# Walking through mutations in a minibinder for a cyanobacterial MpsC domain

The target was a Na+-translocating membrane potential-generating system MpsC domain-containing protein from Cyanobacteriota.

Target sequence: MDTTPSTLLPTAGQIQRHLTQQFQRLYREQLNHATGKITCQLIDDKLLLVIEDSVTKPEQLLVQNGDAALAEQVRADLATALRPQIIQIAEEALDRDVVDILTDATLATGRTGIVIILSAPPDLRPAAKAAQA

Starting minibinder, 86 residues: MSDFLLNFEDLKEALGFMLDALLSNLDPKKKEAVLEKAAKNKKFQKLVERFKEAKAKGSPSSKIEAILLEAEIAQILREFKKEESQ

The two are predicted to dock like this:
């Protein structure tokens, strides 16, 4: 009977907002890049991010100059290099282990998708009776 | 005379695959001309030195910096490649 009351837990909305802010900071600090809108959705044990205007200027220039293979190599290398920090942000915010990260981007339209797989659904304040409708 | 010029061997080791990707379609004389111009360019020298420092640090932030610097270096090489095609 010694469990923490659920009222001390964040709601899904609170944690999604926090994660959005942390990922915006990550891009600004590590890539020197201001993103557009970040959509962050937690669905059970999965965290979905869509990052608008996520492609860095060097990547854009490589694409514009017809160096698509190099641009894709840079995208893939950045995704790999960011992975430890993405894991840290997610694990600290959600108190769960990250099991996998799936990442891709559309360099031509400047959008990145990230799916983070967690070891279990996070402990959150229950959805506000939405399931009862 | 203060020389911060990179020797060609160091440049090839630092940039390896990227040099092949950008320059492999040039005959050897043009490839050497592009690399000679780049090695003497002060902006290029600074970028390559920053790239090497970032690679040596090995931190997550430095790995990201190295990747972005590599892309900037590629742009400069492309510019010199275009000049050799004139």
């Amino acid at each position: 009977m010694d469990t923490t009351p659920s009222t001390l837990l964040p709601t899904a909305g609170q944690i999604q907002r926090h994660l959005t802010q942390q990922f915006q900071r990550l891009y600004r600090e590590q890539l020197n890049h201001a993103t557009g809108k970040i959509t962050c959705q937690l669905i059970d044990d999965k965290l979905l991010l869509v990052i608008e205007d996520s492609v860095t200027k060097p990547e854009q220039l490589l694409v514009q100059n017809g160096d698509a293979a190099l641009a894709e190599q840079v995208r893939a290398d950045l995704a790999t290099a960011l992975r430890p920090q993405i894991i840290q942000i997610a694990e600290e915010a959600l108190d769960r282990d990250v099991v996998d990260i799936l990442t891709d981007a559309t360099l031509a339209t400047g959008r990145t998708g990230i799916v983070i797989i967690l070891s279990a659904p996070p402990d959150l304040r229950p959805a506000a009776k939405a399931a009862q409708a | 005379m203060s020389d911060f010029l990179l020797n060609f061997e160091d440049l090839k080791e630092a940039l390896g695959f990227m040099l092949d990707a950008l320059l492999s379609n040039l005959d050897p004389k043009k490839k050497e001309a592009v690399l000679e111009k780049a090695a003497k360019n002060k902006k290029f020298q600074k970028l390559v030195e920053r790239f090497k420092e970032a690679k040596a640090k090995g931190s997550p932030s430095s790995k990201i910096e190295a990747i972005l610097l590599e892309a900037e270096i590629a742009q400069i090489l492309r510019e010199f490649k275009k000049e050799e095609s004139q």

The site on the target was largely helical. It combined nonpolar residues (L31, P58, L61, L62, L70, V74, L78, A81, L82) with polar or acidic ones (Q30, Q64, N65, Q73, D77, Q85), along with T56 and D67 in loops. All structures and binding outcomes here were computed, and none was measured.

Each mutant carried one mutation in the binder and was compared with the parent sequence, meaning the best design up to that point. The starting design had no reliably predicted position on the target.

## I64R

The I64R mutant was predicted to bind more weakly than the parent sequence. The mutation replaced a branched hydrocarbon in the binder's fifth helix with a long, positively charged side chain. Neither version docked reliably, so contacts could not explain the decline. I64 stayed.

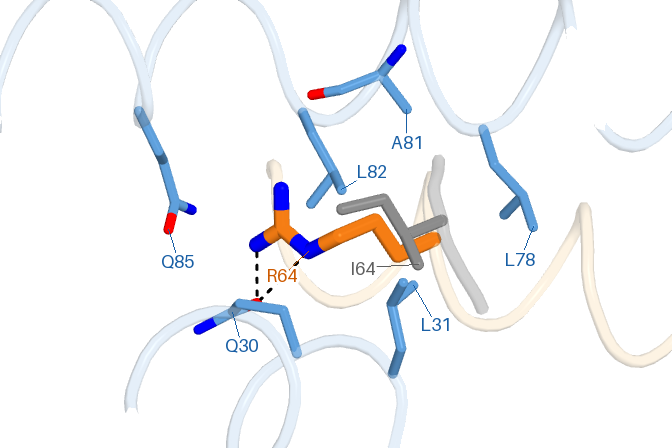
I64R near target Q30, L31, L78, A81, L82 and Q85, with the old side chain in gray, the new one in orange and target residues in blue. Here and below, any dashes link polar atoms that lie close in one sampled model; the text goes by what most predictions agree on, which may be fewer bonds.

## I64Q

With I64Q, predicted affinity decreased. Glutamine is polar but uncharged, which suggested that arginine's charge had not been the only difficulty. The binding geometry remained uncertain, and the mutation was dropped.

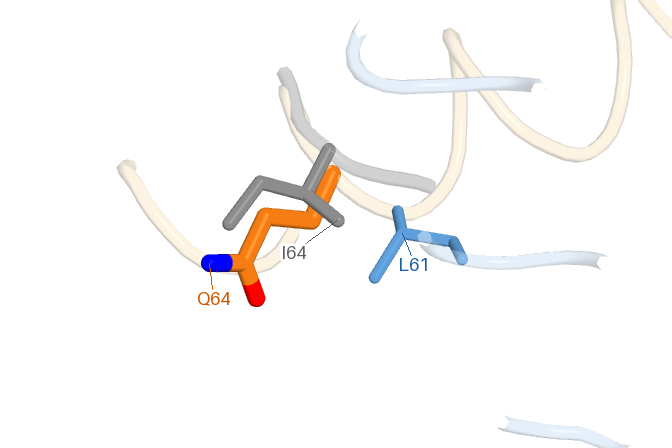
I64Q near target L61, with the old binder superimposed on the new pose.

## P60E

P60E left predicted binding about where it had been. Replacing proline in the binder's fifth helix restored a backbone NH and added a negative charge, but the model still could not place the binder with confidence. P60 was retained.

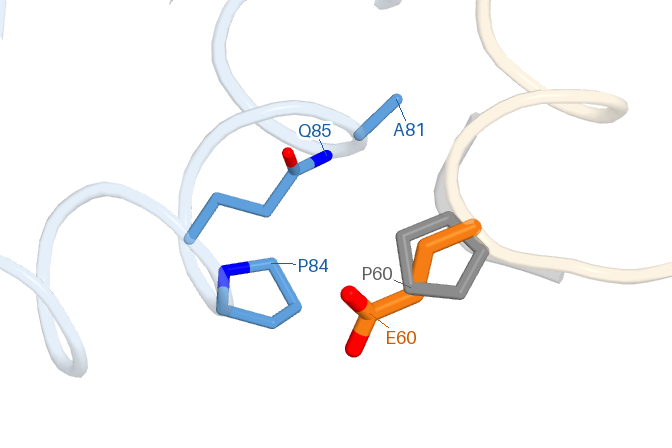
P60E near target A81, P84 and Q85.

## S61L

The S61L mutant was expected to bind less well than the parent sequence. It traded a small hydrogen-bonding side chain in the fifth helix for a larger, oily one. There were no trustworthy contacts to interpret before or after, and serine stayed.

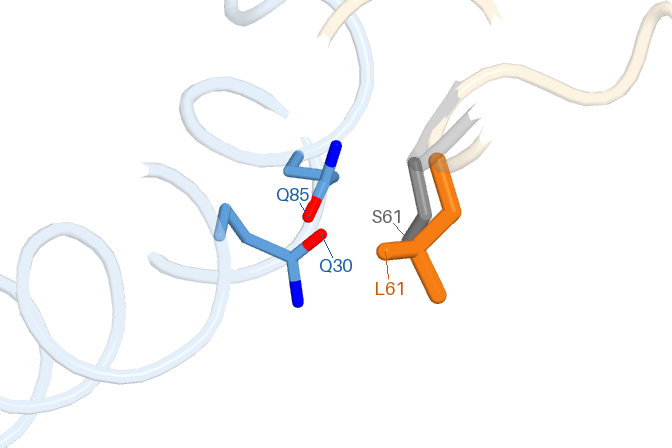
S61L near target Q30 and Q85.

## I64W

Computed affinity fell with I64W. Tryptophan is largely hydrophobic, but much broader than isoleucine. Docking was again unreliable, so any explanation was tentative: binder position 64 seemed to dislike both polarity and bulk. The starting design remained the parent sequence.

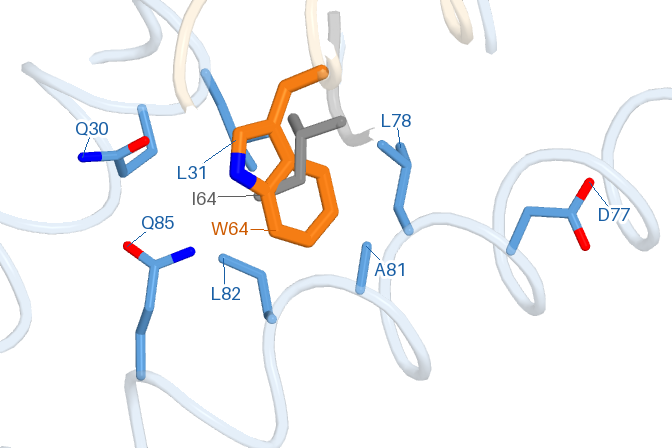
I64W near target Q30, L31, D77, L78, A81, L82 and Q85.

## M18N

M18N moved predicted binding upward, and the binder now had a credible position on the target. The new asparagine, in a binder loop, rested against target L70 and hydrogen-bonded to target Q73. An amide can donate and accept hydrogen bonds, making it a plausible partner for glutamine, although methionine had left no dependable contacts for comparison. This mutant became the parent sequence.

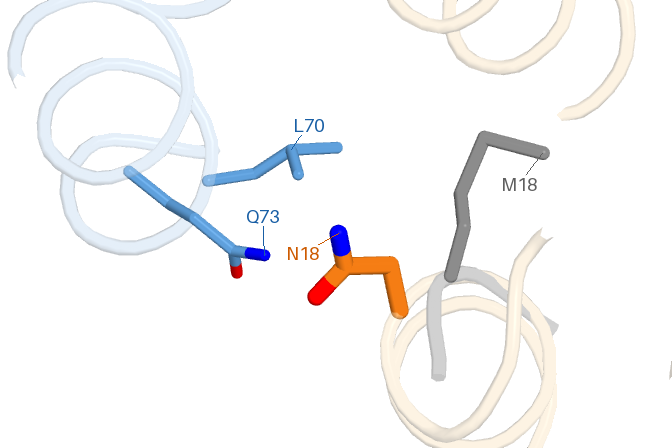
M18N near target L70 and Q73.

## F17L

The F17L mutant was predicted to bind on par with the parent sequence. In the same binder loop, phenylalanine had only grazed target Q73, whereas leucine lay against both Q73 and L70. The closer contact brought no clear benefit, suggesting that either hydrophobic side chain would serve. F17 was kept.

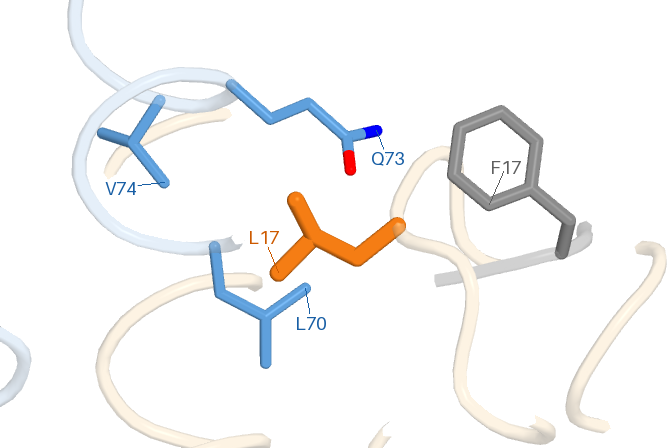
F17L near target L70, Q73 and V74, with the old binder superimposed on the new pose.

## A71S

Predicted affinity dropped sharply with A71S. Alanine, in the binder's fifth helix, had sat against target V74, and with serine the complex could no longer be modelled confidently. Serine adds only a hydroxyl, but burying one beside a hydrocarbon costs its hydrogen bonds to water. That cost, perhaps with serine's lower helix propensity, could explain the loss. Alanine stayed.

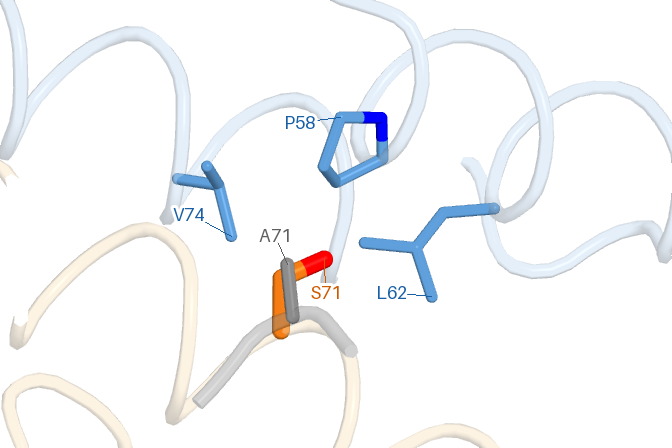
A71S near target P58, L62 and V74.

## R78S

R78S brought a large rise in predicted binding. Arginine, further along the fifth helix, had touched target N65 and formed a salt bridge with target D67. Serine kept the N65 contact and hydrogen-bonded to D67, while binder K81 took up a salt bridge with that aspartate. Binder A71 also gained contact with target P58, and binder Q75 with target L62.

The shorter side chain may have let the helix settle more closely against the target. The old salt bridge had looked valuable, but its effect had to be judged across the whole interface. R78S joined M18N in the parent sequence.

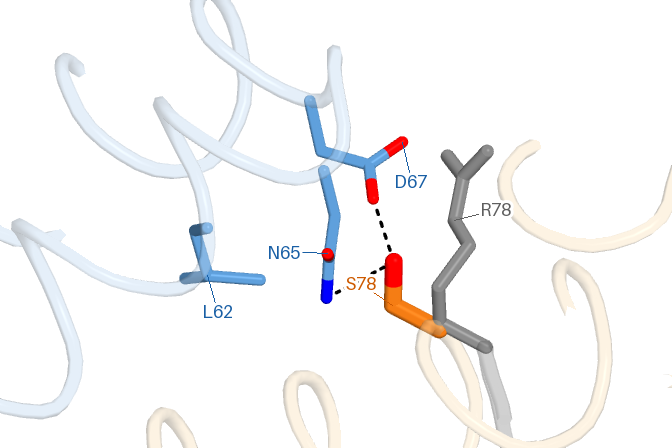
R78S near target L62, N65 and D67.

## I64V on the M18N/R78S parent

The I64V mutant was expected to bind about as well as the parent sequence. Isoleucine lay against target Q30, A81 and L82, and valine, one carbon smaller, reached all three. Contacts also appeared between binder L22 and target L70, and between binder A74 and target L62, without a clear gain. This partly nonpolar patch seemed to suit a compact branched side chain, consistent with the earlier arginine, glutamine and tryptophan results. I64 was retained.

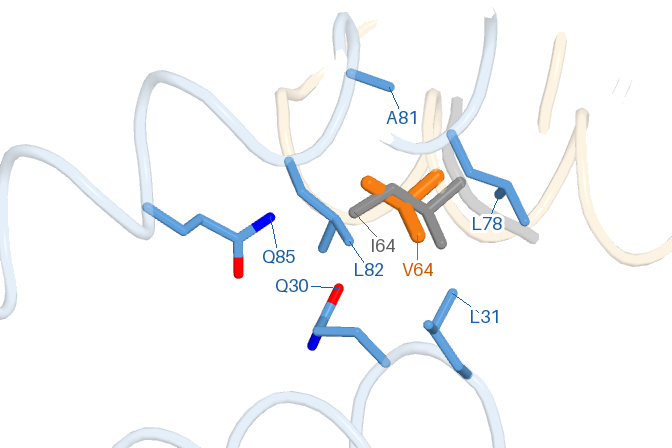
I64V near target Q30, L31, L78, A81, L82 and Q85.

## Q75V

Computed affinity increased greatly with Q75V. Glutamine, in the binder's fifth helix, had leaned on target L61 and L62. Valine kept both contacts and added target P58, while L22 in the binder's second helix came against target D67 and L70. Two leucines and a proline offer an amide little to bond with, so a hydrocarbon was probably the better match. Q75V was carried into the parent sequence.

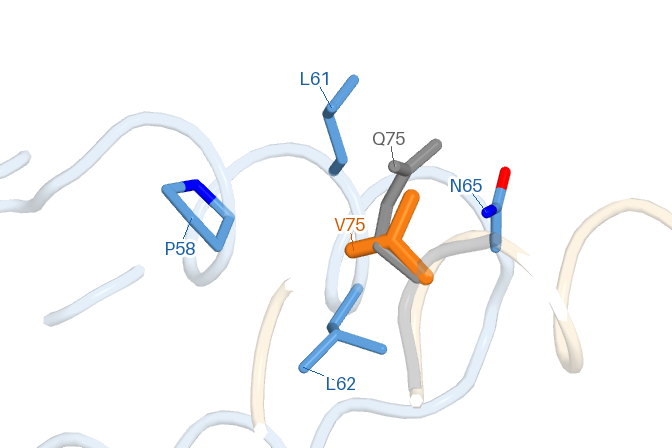
Q75V near target P58, L61, L62 and N65.

## V75A

V75A sent predicted binding downward. Alanine still touched target P58 and L61 but lost the contact that valine had made with L62. Taken with the glutamine result, this suggested that binder position 75 needed both nonpolar character and enough volume to span the patch. Valine stayed.

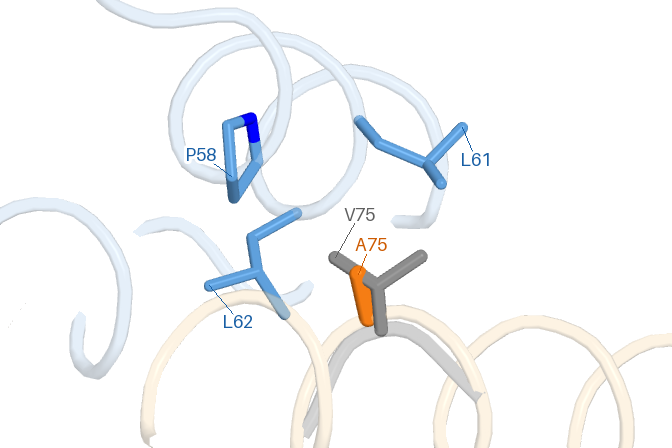
V75A near target P58, L61 and L62.

## I64V on the M18N/Q75V/R78S parent

In this background, I64V was again predicted to bind on a level with the parent sequence. Both side chains met target Q30, A81 and L82, so isoleucine's extra carbon appeared dispensable. With no advantage to valine, I64 remained.

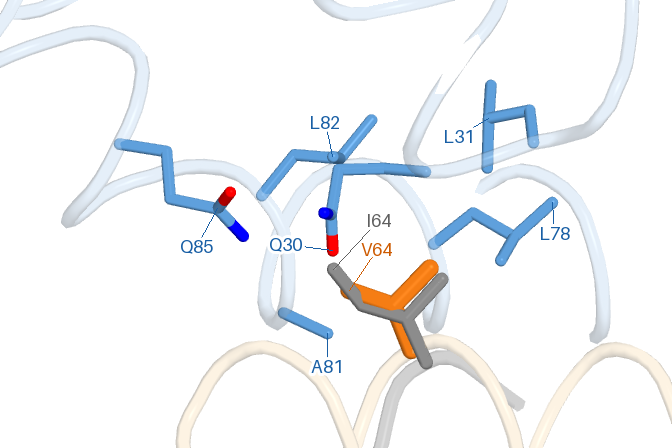
I64V in the Q75V-containing binder, near target Q30, L31, L78, A81, L82 and Q85.

## L68F

Modelled affinity fell steeply with L68F. Leucine, in the fifth helix, had nestled against target L31, T56 and L78. Phenylalanine kept T56 and reached P58 but lost both target leucines, and the hydrogen bond from binder S61 to target Q30 disappeared. The rigid ring probably could not occupy leucine's space and disturbed the seating of the helix. L68 was kept.

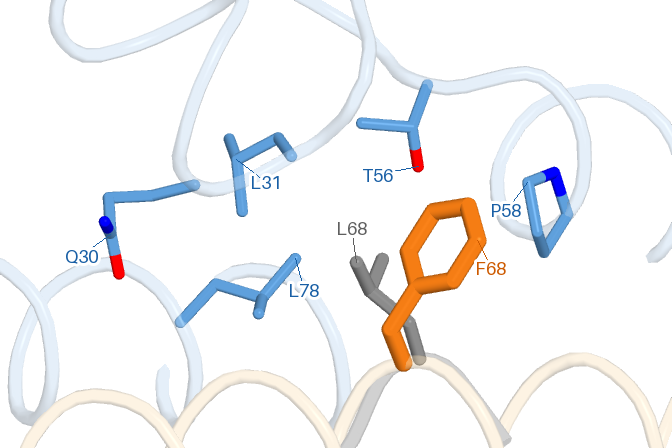
L68F near target Q30, L31, T56, P58 and L78.

## E72L

E72L caused a large decline in predicted binding. Glutamate and leucine both touched target P58 from the fifth helix, so the local contact did not explain it. Elsewhere, binder R50 gained a hydrogen bond to the backbone of target E29, but binder G16 and S61 lost their hydrogen bonds to target Q73 and Q30, and binder L22 left target D67. Such scattered changes suggested that the whole binder had shifted. Glutamate stayed.

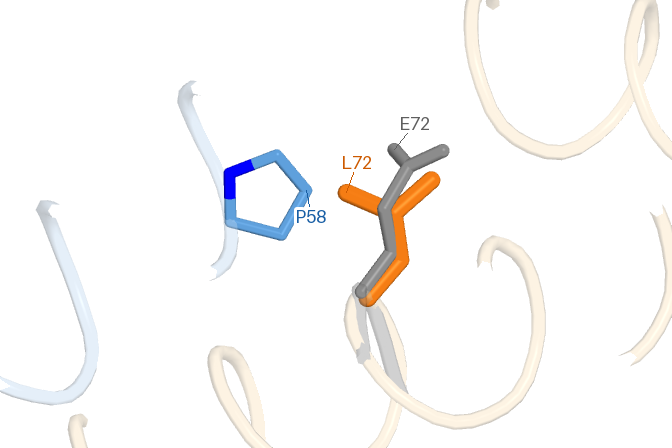
E72L near target P58.

## E79D

The E79D mutant was expected to bind much like the parent sequence. Glutamate, in the fifth helix, had just brushed target N65, and the shorter aspartate hydrogen-bonded to it. A hydrogen bond at an interface's edge often merely replaces one with water, which may be why it added little. E79 was retained.

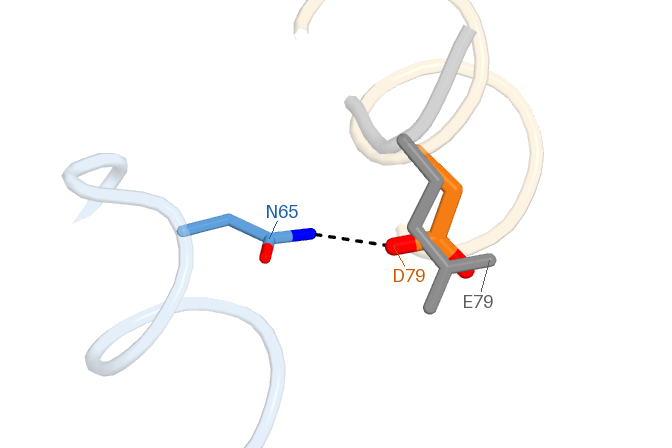
E79D near target N65.

## The final design

The best design carried M18N, Q75V and R78S. Its interface was modelled with confidence, and its predicted binding was far stronger than that of the starting design.

Final sequence: MSDFLLNFEDLKEALGFNLDALLSNLDPKKKEAVLEKAAKNKKFQKLVERFKEAKAKGSPSSKIEAILLEAEIAVILSEFKKEESQ

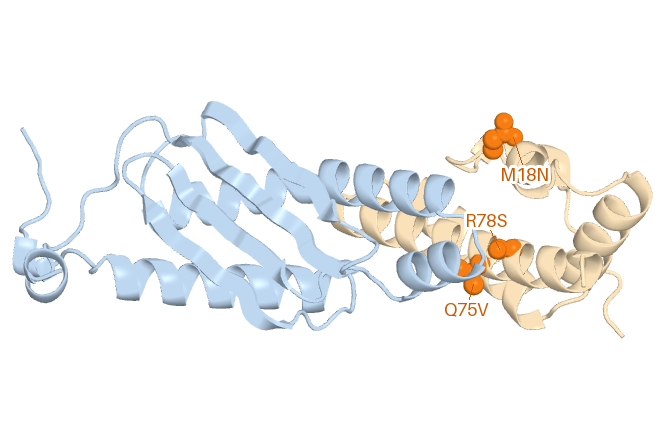
The final complex, with the target in pale blue, the binder in pale orange and the side chains that differ from the start as orange spheres.

## What this target wants from a binder

The predictions favored a helix presenting well-fitted nonpolar side chains. On the binder, these were isoleucine or valine at 64 against target Q30, A81 and L82; leucine at 68 against target L31, T56 and L78; alanine at 71 against target P58 and V74; and valine at 75 against target P58, L61 and L62. Binder I67 and A74 extended this face, though neither was varied.

Polar contacts flanked it. Binder S61 hydrogen-bonded to target Q30 at one end. At the other, a small serine at binder position 78 bonded to target N65 and D67, with binder K81 forming a salt bridge to D67 and binder K82 resting on N65. Binder E70 sat near the like charge of target D77, an untested possible liability.

A second binder segment added support, with the G16 backbone bonding to target Q73 and with F17 and L22 against target L70. Asparagine was favored over methionine at binder position 18, although its direct contacts were not evident in the final model.

The predictions argued against polar or bulky residues at binder position 64, an aromatic ring at 68, a hydroxyl at 71, glutamine or alanine at 75, and arginine at 78. Leucine was also disfavored in place of binder S61 or E72. Overall, they favored matching each side chain's size and polarity to its patch over simply adding hydrophobic surface or hydrogen bonds.